Side-chain swaps in a nanobody against delta-aminolevulinic acid dehydratase

The target was delta-aminolevulinic acid dehydratase: MAQANYKEALLEAQLDEDEGADILMVKPAMPYLDIIKGLKDQSNLPIAAYHVSGEYAMLKAAAMNGWLDEKAVVLEALMSIRRAGASVILTYYAKQAAKWLQE

The starting nanobody, numbered sequentially rather than by an antibody scheme, was: QVQLVQSGGGLVQAGGSLRLSCAASVRSSSVDLMGWYRQAPGKQRELVADILSSGSAFYADSGKGRFTISRDNAKNTVYLQMNRLKPEDTAVYYCHAILEDRWLIEAWGQGTQVTVSS

Here is the predicted structure of the unmutated complex.
């Protein structure tokens, strides 16, 4: 299942590139870090990763229940996405993350 | 471009209630995240509450138990019901929204004054 989805994602991305796409998108981001890495290795196109509203909700809920440090887990998630090979990250945390990175 | 139009606010006595409203003017998409921030004199702007299009709501501690956020997805409108208001709730309240339109677009409302007197 997971391996079949991986190969399908890479094939879909190659077809998109052959059709003239300027950027490749992975959505959601955290469950598919391996896909981001695979695309980075396969393609010279920039890769955008969409840290979706469900991923936002999971971090927010854990932080507001006092289970996790919000700044720490958000920056860790974004770093993981960047390290996997995304050059653009779409996230509902964008403004807050930019503020945290300037501190 | 997304424009946020706020309504509500004003002067109320401590213990009273107010309801804030904010409508997002969009052409083609629903708004993914809507919420409210506030800024009291001499303080930094802080989150009050936000709500996803799924209905999942998140509250800052300052208004937890007294404030309720809700939304009408068909109208792209968010509401903040503020009950048992205290003088420390006095602030300018700002509507905030994020929507997906190929990329993420962020918008802020003009702000509305809420003043809670003794």
């Amino acid at each position: 299942m997971a391996q079949a989805n991986y190969k399908e994602a890479l094939l879909e991305a190659q077809l998109d590139e052959d059709e003239g796409a300027d950027i490749l998108m992975v959505k959601p981001a955290m469950p598919y870090l391996d896909i981001i890495k695979g695309l980075k290795d396969q393609s010279n196109l920039p890769i955008a990763a969409y840290h979706v509203s469900g991923e936002y909700a999971m971090l927010k809920a854990a932080a507001m229940n006092g289970w996790l440090d919000e700044k720490a887990v958000v920056l860790e998630a974004l770093m993981s996405i960047r390290r996997a090979g995304a050059s653009v990250i779409l996230t509902y945390y964008a403004k807050q993350a930019a503020k945290w990175l300037q501190e | 471009q997304v424009q946020l139009v706020q309504s509500g606010g004003g002067l109320v006595q401590a213990g009273g209630s107010l309801r804030l409203s904010c409508a997002a003017s969009v052409r083609s998409s629903s708004v993914d995240l809507m919420g409210w921030y506030r800024q009291a004199p001499g303080k930094q702007r802080e989150l009050v509450a936000d709500i996803l299009s799924s209905g999942s709501a998140f509250y800052a501690d300052s208004g937890k138990g007294r404030f309720t956020i809700s939304r009408d997805n068909a109208k792209n409108t968010v509401y903040l019901q503020m009950n048992r208001l205290k003088p420390e709730d006095t602030a300018v309240y700002y509507c905030h929204a994020i929507l997906e339109d190929r990329w993420l677009i962020e918008a802020w409302g003009q702000g509305t004054q809420v003043t809670v007197s003794s």

Every structure and every effect on binding described here was a computational prediction, not a measurement.

Round one made two swaps in the binder's CDR2, Asp50 to Val and Leu52 to Trp. The variant's engagement with the target likely fell sharply. Asp50 had formed a hydrogen bond with target Tyr56, and Leu52 had rested against target Ser53 and Tyr56, but the variant could not be placed reliably. Valine cannot make that hydrogen bond, and tryptophan may have been too bulky for the helical surface, so either could have been responsible. The starting design remained the template, the best design so far and the base for further swaps.

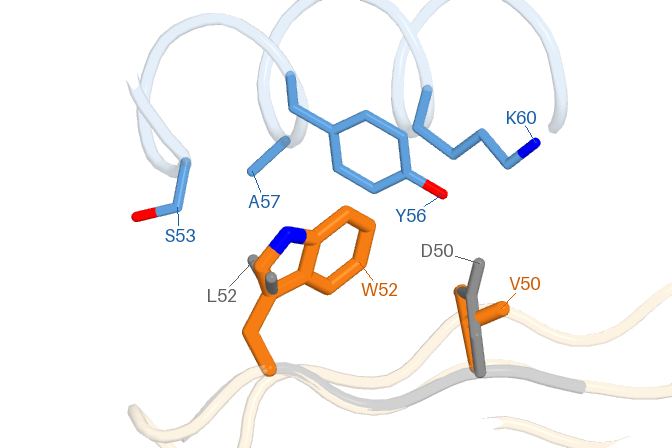
Asp50 to Val and Leu52 to Trp are laid onto the earlier pose, with old side chains gray, new ones orange, and target Ser53, Tyr56, Ala57 and Lys60 blue. Only one of the repeated predictions is pictured each time, with dashes for its possible hydrogen bonds; the description keeps to bonds found in a majority of the models.

Round two changed Leu33 to Trp in CDR1. After this swap, the predicted affinity was far lower. The leucine had touched both Tyr56 and Tyr92 of the target, whereas the variant had no dependable pose. The space beside those two rings probably suited a slimmer side chain than a rigid indole. Leu33 stayed.

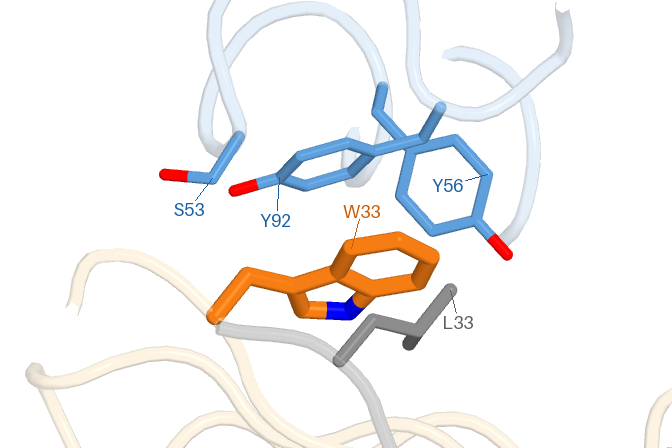
Leu33 to Trp is shown with target Ser53, Tyr56 and Tyr92.

Round three combined Phe58 to Asp in CDR2 with Glu106 to Arg in CDR3. In the prediction, this variant seemed to bind far less strongly than the template. Phe58 had covered target Ala57, Lys60, Ala61 and Met64, and Glu106 had lain against target Lys95. No convincing complex emerged afterward. Aspartate would put a charge on a largely nonpolar patch, and arginine might repel the lysine, but the two effects could not be separated. Neither swap was kept.

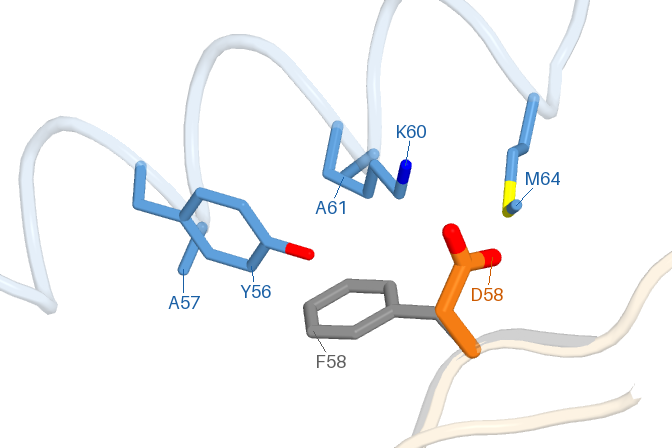
Phe58 to Asp is laid onto the earlier pose beside target Tyr56, Ala57, Lys60, Ala61 and Met64.

Round four changed Val31 to Asp in CDR1. When binding to the target was computed, the variant came out stronger than the template. Valine had made no steady contact. Aspartate formed hydrogen bonds with target Tyr50, Ser53 and Tyr92, plus a backbone hydrogen bond to Tyr92. A carboxylate is a good acceptor for a cluster of hydroxyl groups, which apparently outweighed the losses elsewhere: binder Asp32 gave up its hydrogen bond and packing with target Tyr92, and binder Asp50 lost its hydrogen bond to target Tyr56. This variant became the template.

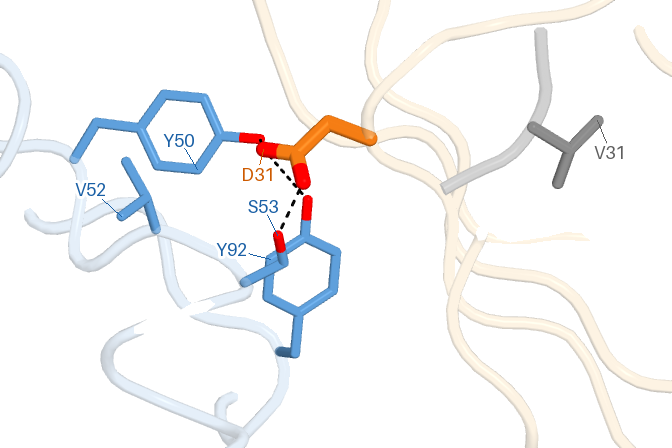
Val31 to Asp is shown with target Tyr50, Val52, Ser53 and Tyr92, with the old binder laid onto the new pose.

Round five changed Glu106 to Ser in CDR3. Carrying this swap, the nanobody was predicted to bind about as well as the template. The glutamate had only grazed target Lys95 in this template, and serine made no lasting contact, so there was probably little to lose. The template kept Glu106.

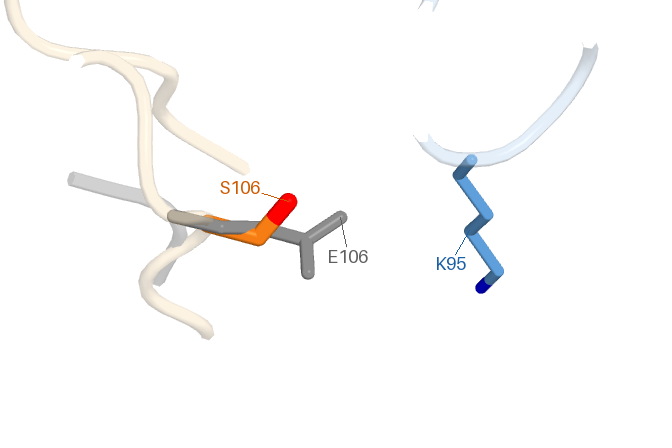
Glu106 to Ser is shown with target Lys95.

Round six changed Leu33 to Lys in CDR1. The variant's modelled engagement with the target intensified. Lysine lay against target Tyr56 and Tyr92 just as leucine had, while binder Asp31 gained packing against target Tyr50 and Val52. Unlike tryptophan, lysine has a slender, flexible chain that can run alongside aromatic rings and leave its charged tip exposed. It made no new contact of its own, so the benefit may have come from a closer seating of CDR1. Lys33 was carried forward.

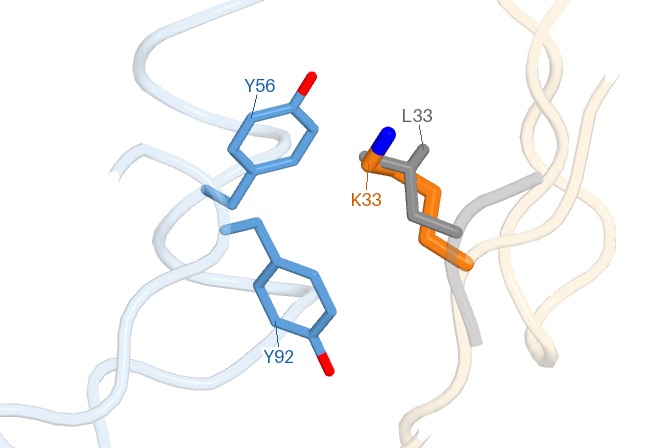
Leu33 to Lys is shown with target Tyr56 and Tyr92.

Round seven repeated Glu106 to Ser, now on the template containing Lys33. After the swap, the predicted affinity was lower. In this template Glu106 had both packed against target Lys95 and formed a salt bridge with it, and the short, neutral serine kept neither contact. That probably explained why a previously harmless swap now had a cost: the effect of a swap depended on what the old side chain was doing at the time. Glu106 was retained.

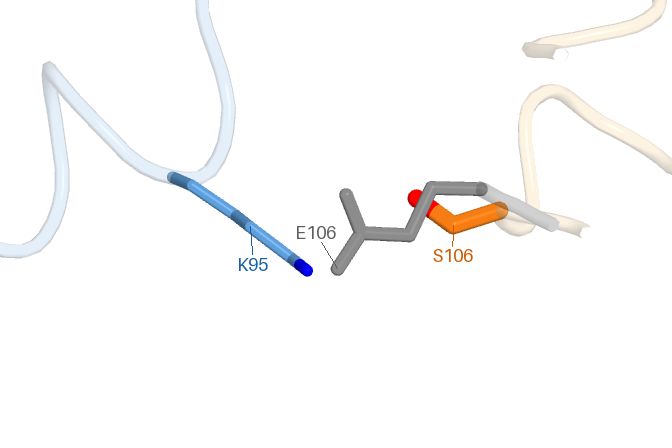
Glu106 to Ser is drawn beside target Lys95.

Round eight changed the binder's Asp50 to Ser in CDR2. The modelled variant seemed to bind far more weakly than the template. Asp50 had only brushed target Tyr56, yet with serine there was no trustworthy pose. So faint a contact did not explain so large a loss, and the aspartate may instead have supported the binder's own loops. The swap was dropped.

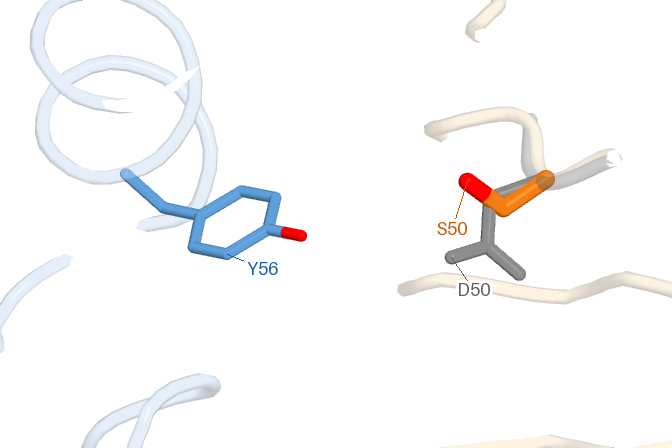
Asp50 to Ser is laid onto the earlier pose beside target Tyr56.

Round nine made two CDR3 swaps, Glu100 to Thr and Trp103 to Phe. Binding was assessed for the pair together, and it was predicted to be far weaker than the template's. Threonine still touched target Tyr50 and added a hydrogen bond to it, but the glutamate's salt bridge to target Lys27 was gone. Tryptophan had spread across target Ile23, Met25, Ala48 and Leu90, whereas the smaller phenylalanine scarcely reached Leu90. Binder Leu104 also lost contact with target Tyr92. Losing the charge pair and uncovering the hydrophobic patch could each have mattered. The template was unchanged.

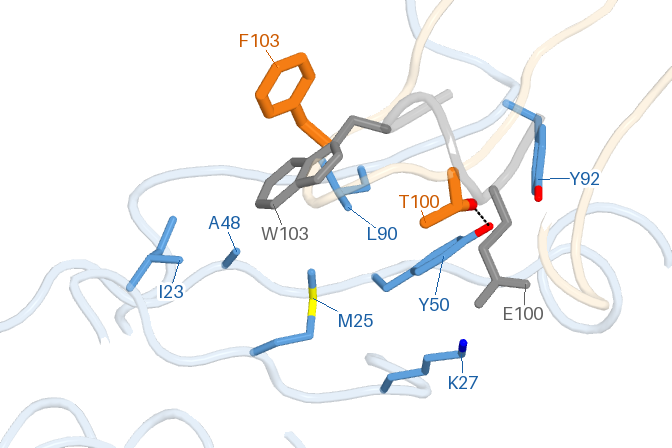
Glu100 to Thr and Trp103 to Phe are shown with target Ile23, Met25, Lys27, Ala48, Tyr50, Leu90 and Tyr92.

Round ten paired Phe58 to Tyr in CDR2 with Glu100 to Asp in CDR3. Carrying both, the nanobody was expected to be a much weaker binder than the template. Phe58 had sat on target Ala57, Lys60 and Met64, while Glu100 had paired with target Lys27 and leaned on target Tyr50. The variant's placement was uncertain. Although both swaps were conservative, an added hydroxyl may have fitted the nonpolar patch poorly, or the shorter acid may have fallen short of the lysine. Both were discarded.

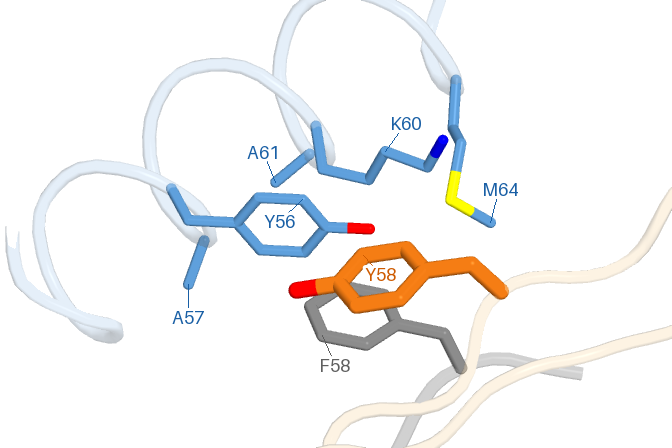
Phe58 to Tyr is shown with target Tyr56, Ala57, Lys60, Ala61 and Met64.

Round eleven combined Ile98 to Glu with Glu106 to Ser, both in CDR3. The variant's predicted engagement with the target grew stronger. Glu98 rested on target Tyr92 as isoleucine had, and Ser106 again gave up the contacts with target Lys95. Binder Asp32 gained a backbone hydrogen bond to target Tyr92, and binder Leu52 reached target Ala57. Binder Asp31 lost its own backbone bond to Tyr92 and its packing against target Val52.

Because Ser106 alone had hurt this same template, the gain probably came from Glu98, by itself or in combination with the serine. The glutamate might have complemented binder Lys33, which touched the same tyrosine, although the contacts did not establish that. Both swaps entered the template.

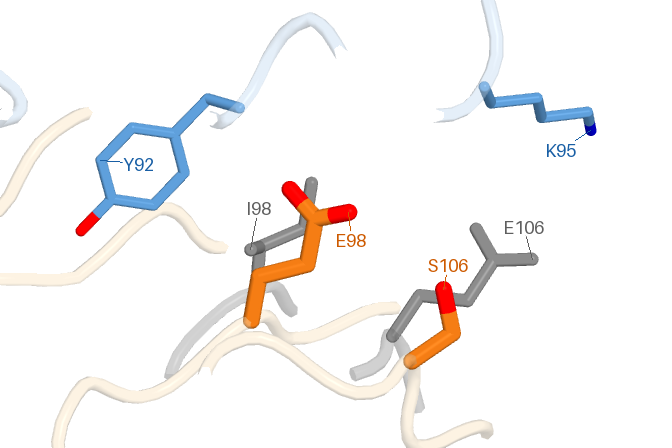
Ile98 to Glu and Glu106 to Ser are shown with target Tyr92 and Lys95.

Round twelve changed Leu52 to Trp in CDR2 and Leu104 to Ile in CDR3. After these swaps, the computed affinity was far lower. Leu52 had contacted target Ser53, Tyr56 and Ala57, and Leu104 had nestled among target Tyr50, Leu90, Thr91 and Tyr92. The variant yielded no reliable arrangement. Tryptophan may have crowded the helix, and isoleucine, which branches closer to the backbone, may have filled leucine's place poorly. Both leucines stayed.

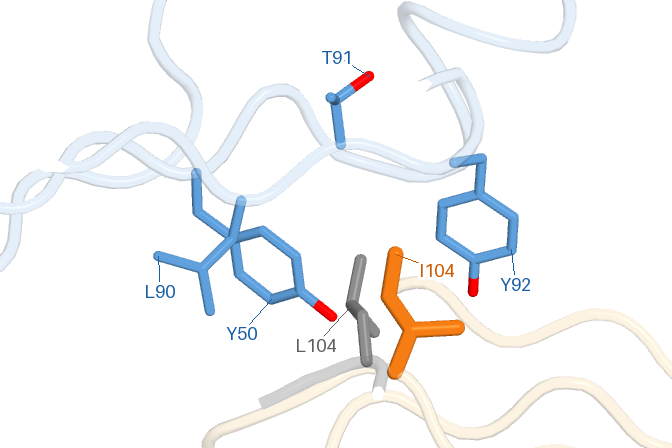
Leu104 to Ile is shown with target Tyr50, Leu90, Thr91 and Tyr92.

Round thirteen changed Phe58 to Ala in CDR2. By prediction, the variant seemed to bind much less strongly than the template. The ring had covered target Ala57, Lys60 and Met64, and without it the binder could not be positioned with confidence. A methyl group cannot span that stretch of helix, and this single swap suggested that the ring was an important anchor in its own right. Phe58 was kept.

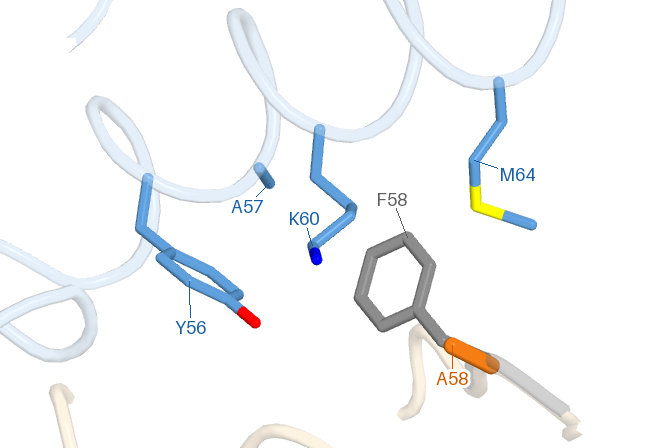
Phe58 to Ala is laid onto the earlier pose beside target Tyr56, Ala57, Lys60 and Met64.

Round fourteen combined Asp31 to Gly in CDR1 with Leu52 to Val in CDR2. When its binding was modelled, the variant fell far below the template. Asp31 had hydrogen-bonded to target Tyr50, Ser53 and Tyr92, and Leu52 had lain along target Ser53, Tyr56 and Ala57. No credible pose remained. Glycine removed the carboxylate and valine shortened the hydrophobic reach, so either or both could have caused the drop. Neither was adopted.

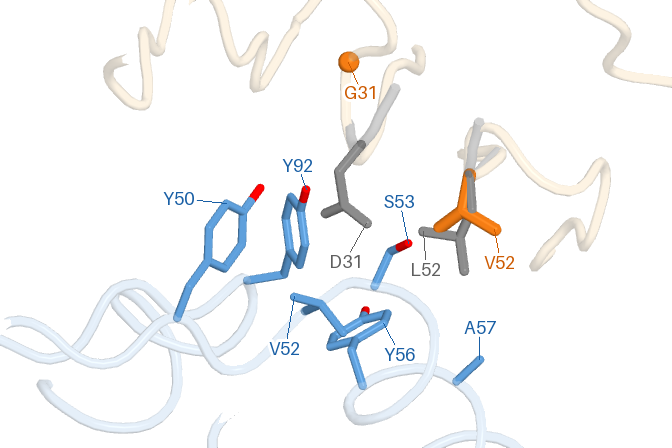
Asp31 to Gly and Leu52 to Val are laid onto the earlier pose with target Tyr50, Val52, Ser53, Tyr56, Ala57 and Tyr92.

Round fifteen changed Asp31 to Val, restoring the starting residue in CDR1. Carrying this swap, the nanobody was predicted to be a far weaker binder than the template. Valine could not replace the aspartate's hydrogen bonds to the three target hydroxyls or to the backbone of target Ser53, and the pose became unreliable. The starting design had managed a pose with Val31, so the interface may have come to depend on aspartate as other positions changed. Asp31 stayed.

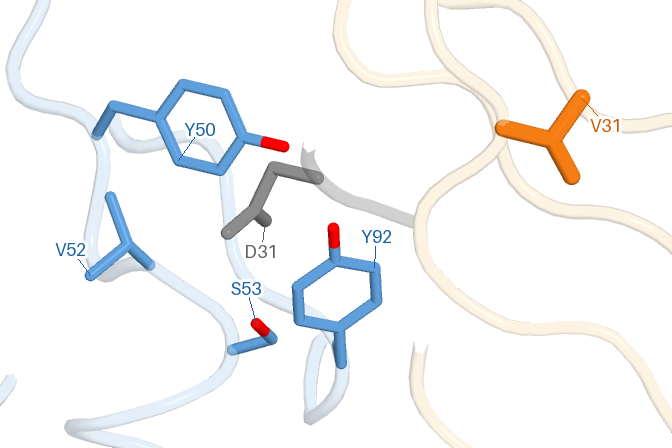
Asp31 to Val is laid onto the earlier pose with target Tyr50, Val52, Ser53 and Tyr92.

Round sixteen paired Leu52 to Phe in CDR2 with Glu100 to Asp in CDR3. The variant's computed engagement with the target faded greatly. In the template, Leu52 had fitted against target Ser53, Tyr56 and Ala57, and Glu100 had reached target Lys27, but the variant had no well-defined placement. A bulkier ring and a shorter acid were both plausible causes, and Asp100 had not been tried alone. The template stood.

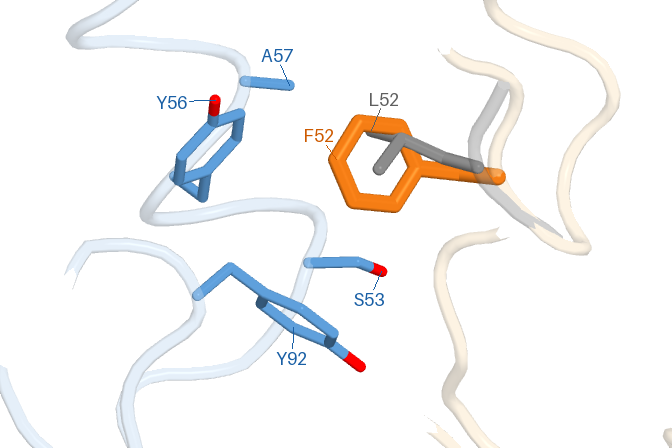
Leu52 to Phe is shown with target Ser53, Tyr56, Ala57 and Tyr92.

Round seventeen changed Leu52 to Ile in CDR2. After this swap, the expected affinity was far lower. Where leucine had touched target Ser53, Tyr56 and Ala57, isoleucine held no steady contact. The pose shifted, and binder Asp31 lost its hydrogen bond to target Tyr50. The two side chains are isomers of similar hydrophobicity, so shape appeared to be what mattered here. Leu52 was retained.

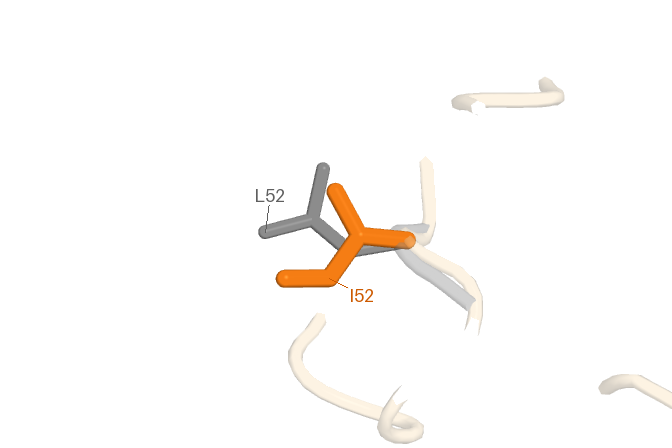
Leu52 to Ile is shown with the old binder laid onto the new pose.

The best design overall came from round eleven and carried Val31 to Asp, Leu33 to Lys, Ile98 to Glu and Glu106 to Ser. It was predicted to bind far better than the start, with a confidently modelled interface.

Its sequence was: QVQLVQSGGGLVQAGGSLRLSCAASVRSSSDDKMGWYRQAPGKQRELVADILSSGSAFYADSGKGRFTISRDNAKNTVYLQMNRLKPEDTAVYYCHAELEDRWLISAWGQGTQVTVSS

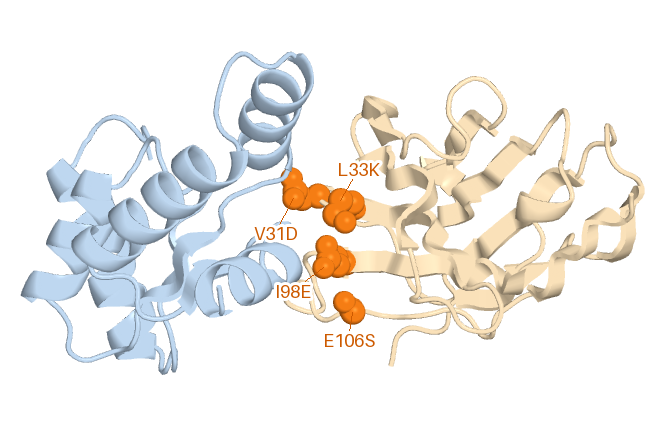
The whole final complex is shown with the target pale blue, the binder pale orange and the side chains that differ from the start as orange spheres.

Against this target, the predictions favored a binder with aspartate at position 31 to accept hydrogen bonds from target Tyr50, Ser53 and Tyr92. Nearby they favored long, flexible, charged side chains: binder Lys33 against target Tyr56 and Tyr92, and probably binder Glu98 against Tyr92. The nonpolar contacts came from binder Leu52 and Phe58 on the target's helical surface, Trp103 on the patch formed by target Ile23, Met25, Ala48 and Leu90, and Leu104 beside target Tyr50 and Tyr92. Binder Glu100 supplied a salt bridge to target Lys27. The case for Glu100, Trp103 and Leu104 rested on their contacts and on paired swaps only.

The predictions argued against valine at binder position 31, tryptophan at 33, removing the ring at 58, and replacing Leu52 even with its isomer. They also favored keeping binder Asp50 despite its slight contact. Binder Glu106 appeared useful when it formed a salt bridge with target Lys95, but the design with Glu98 did well without it.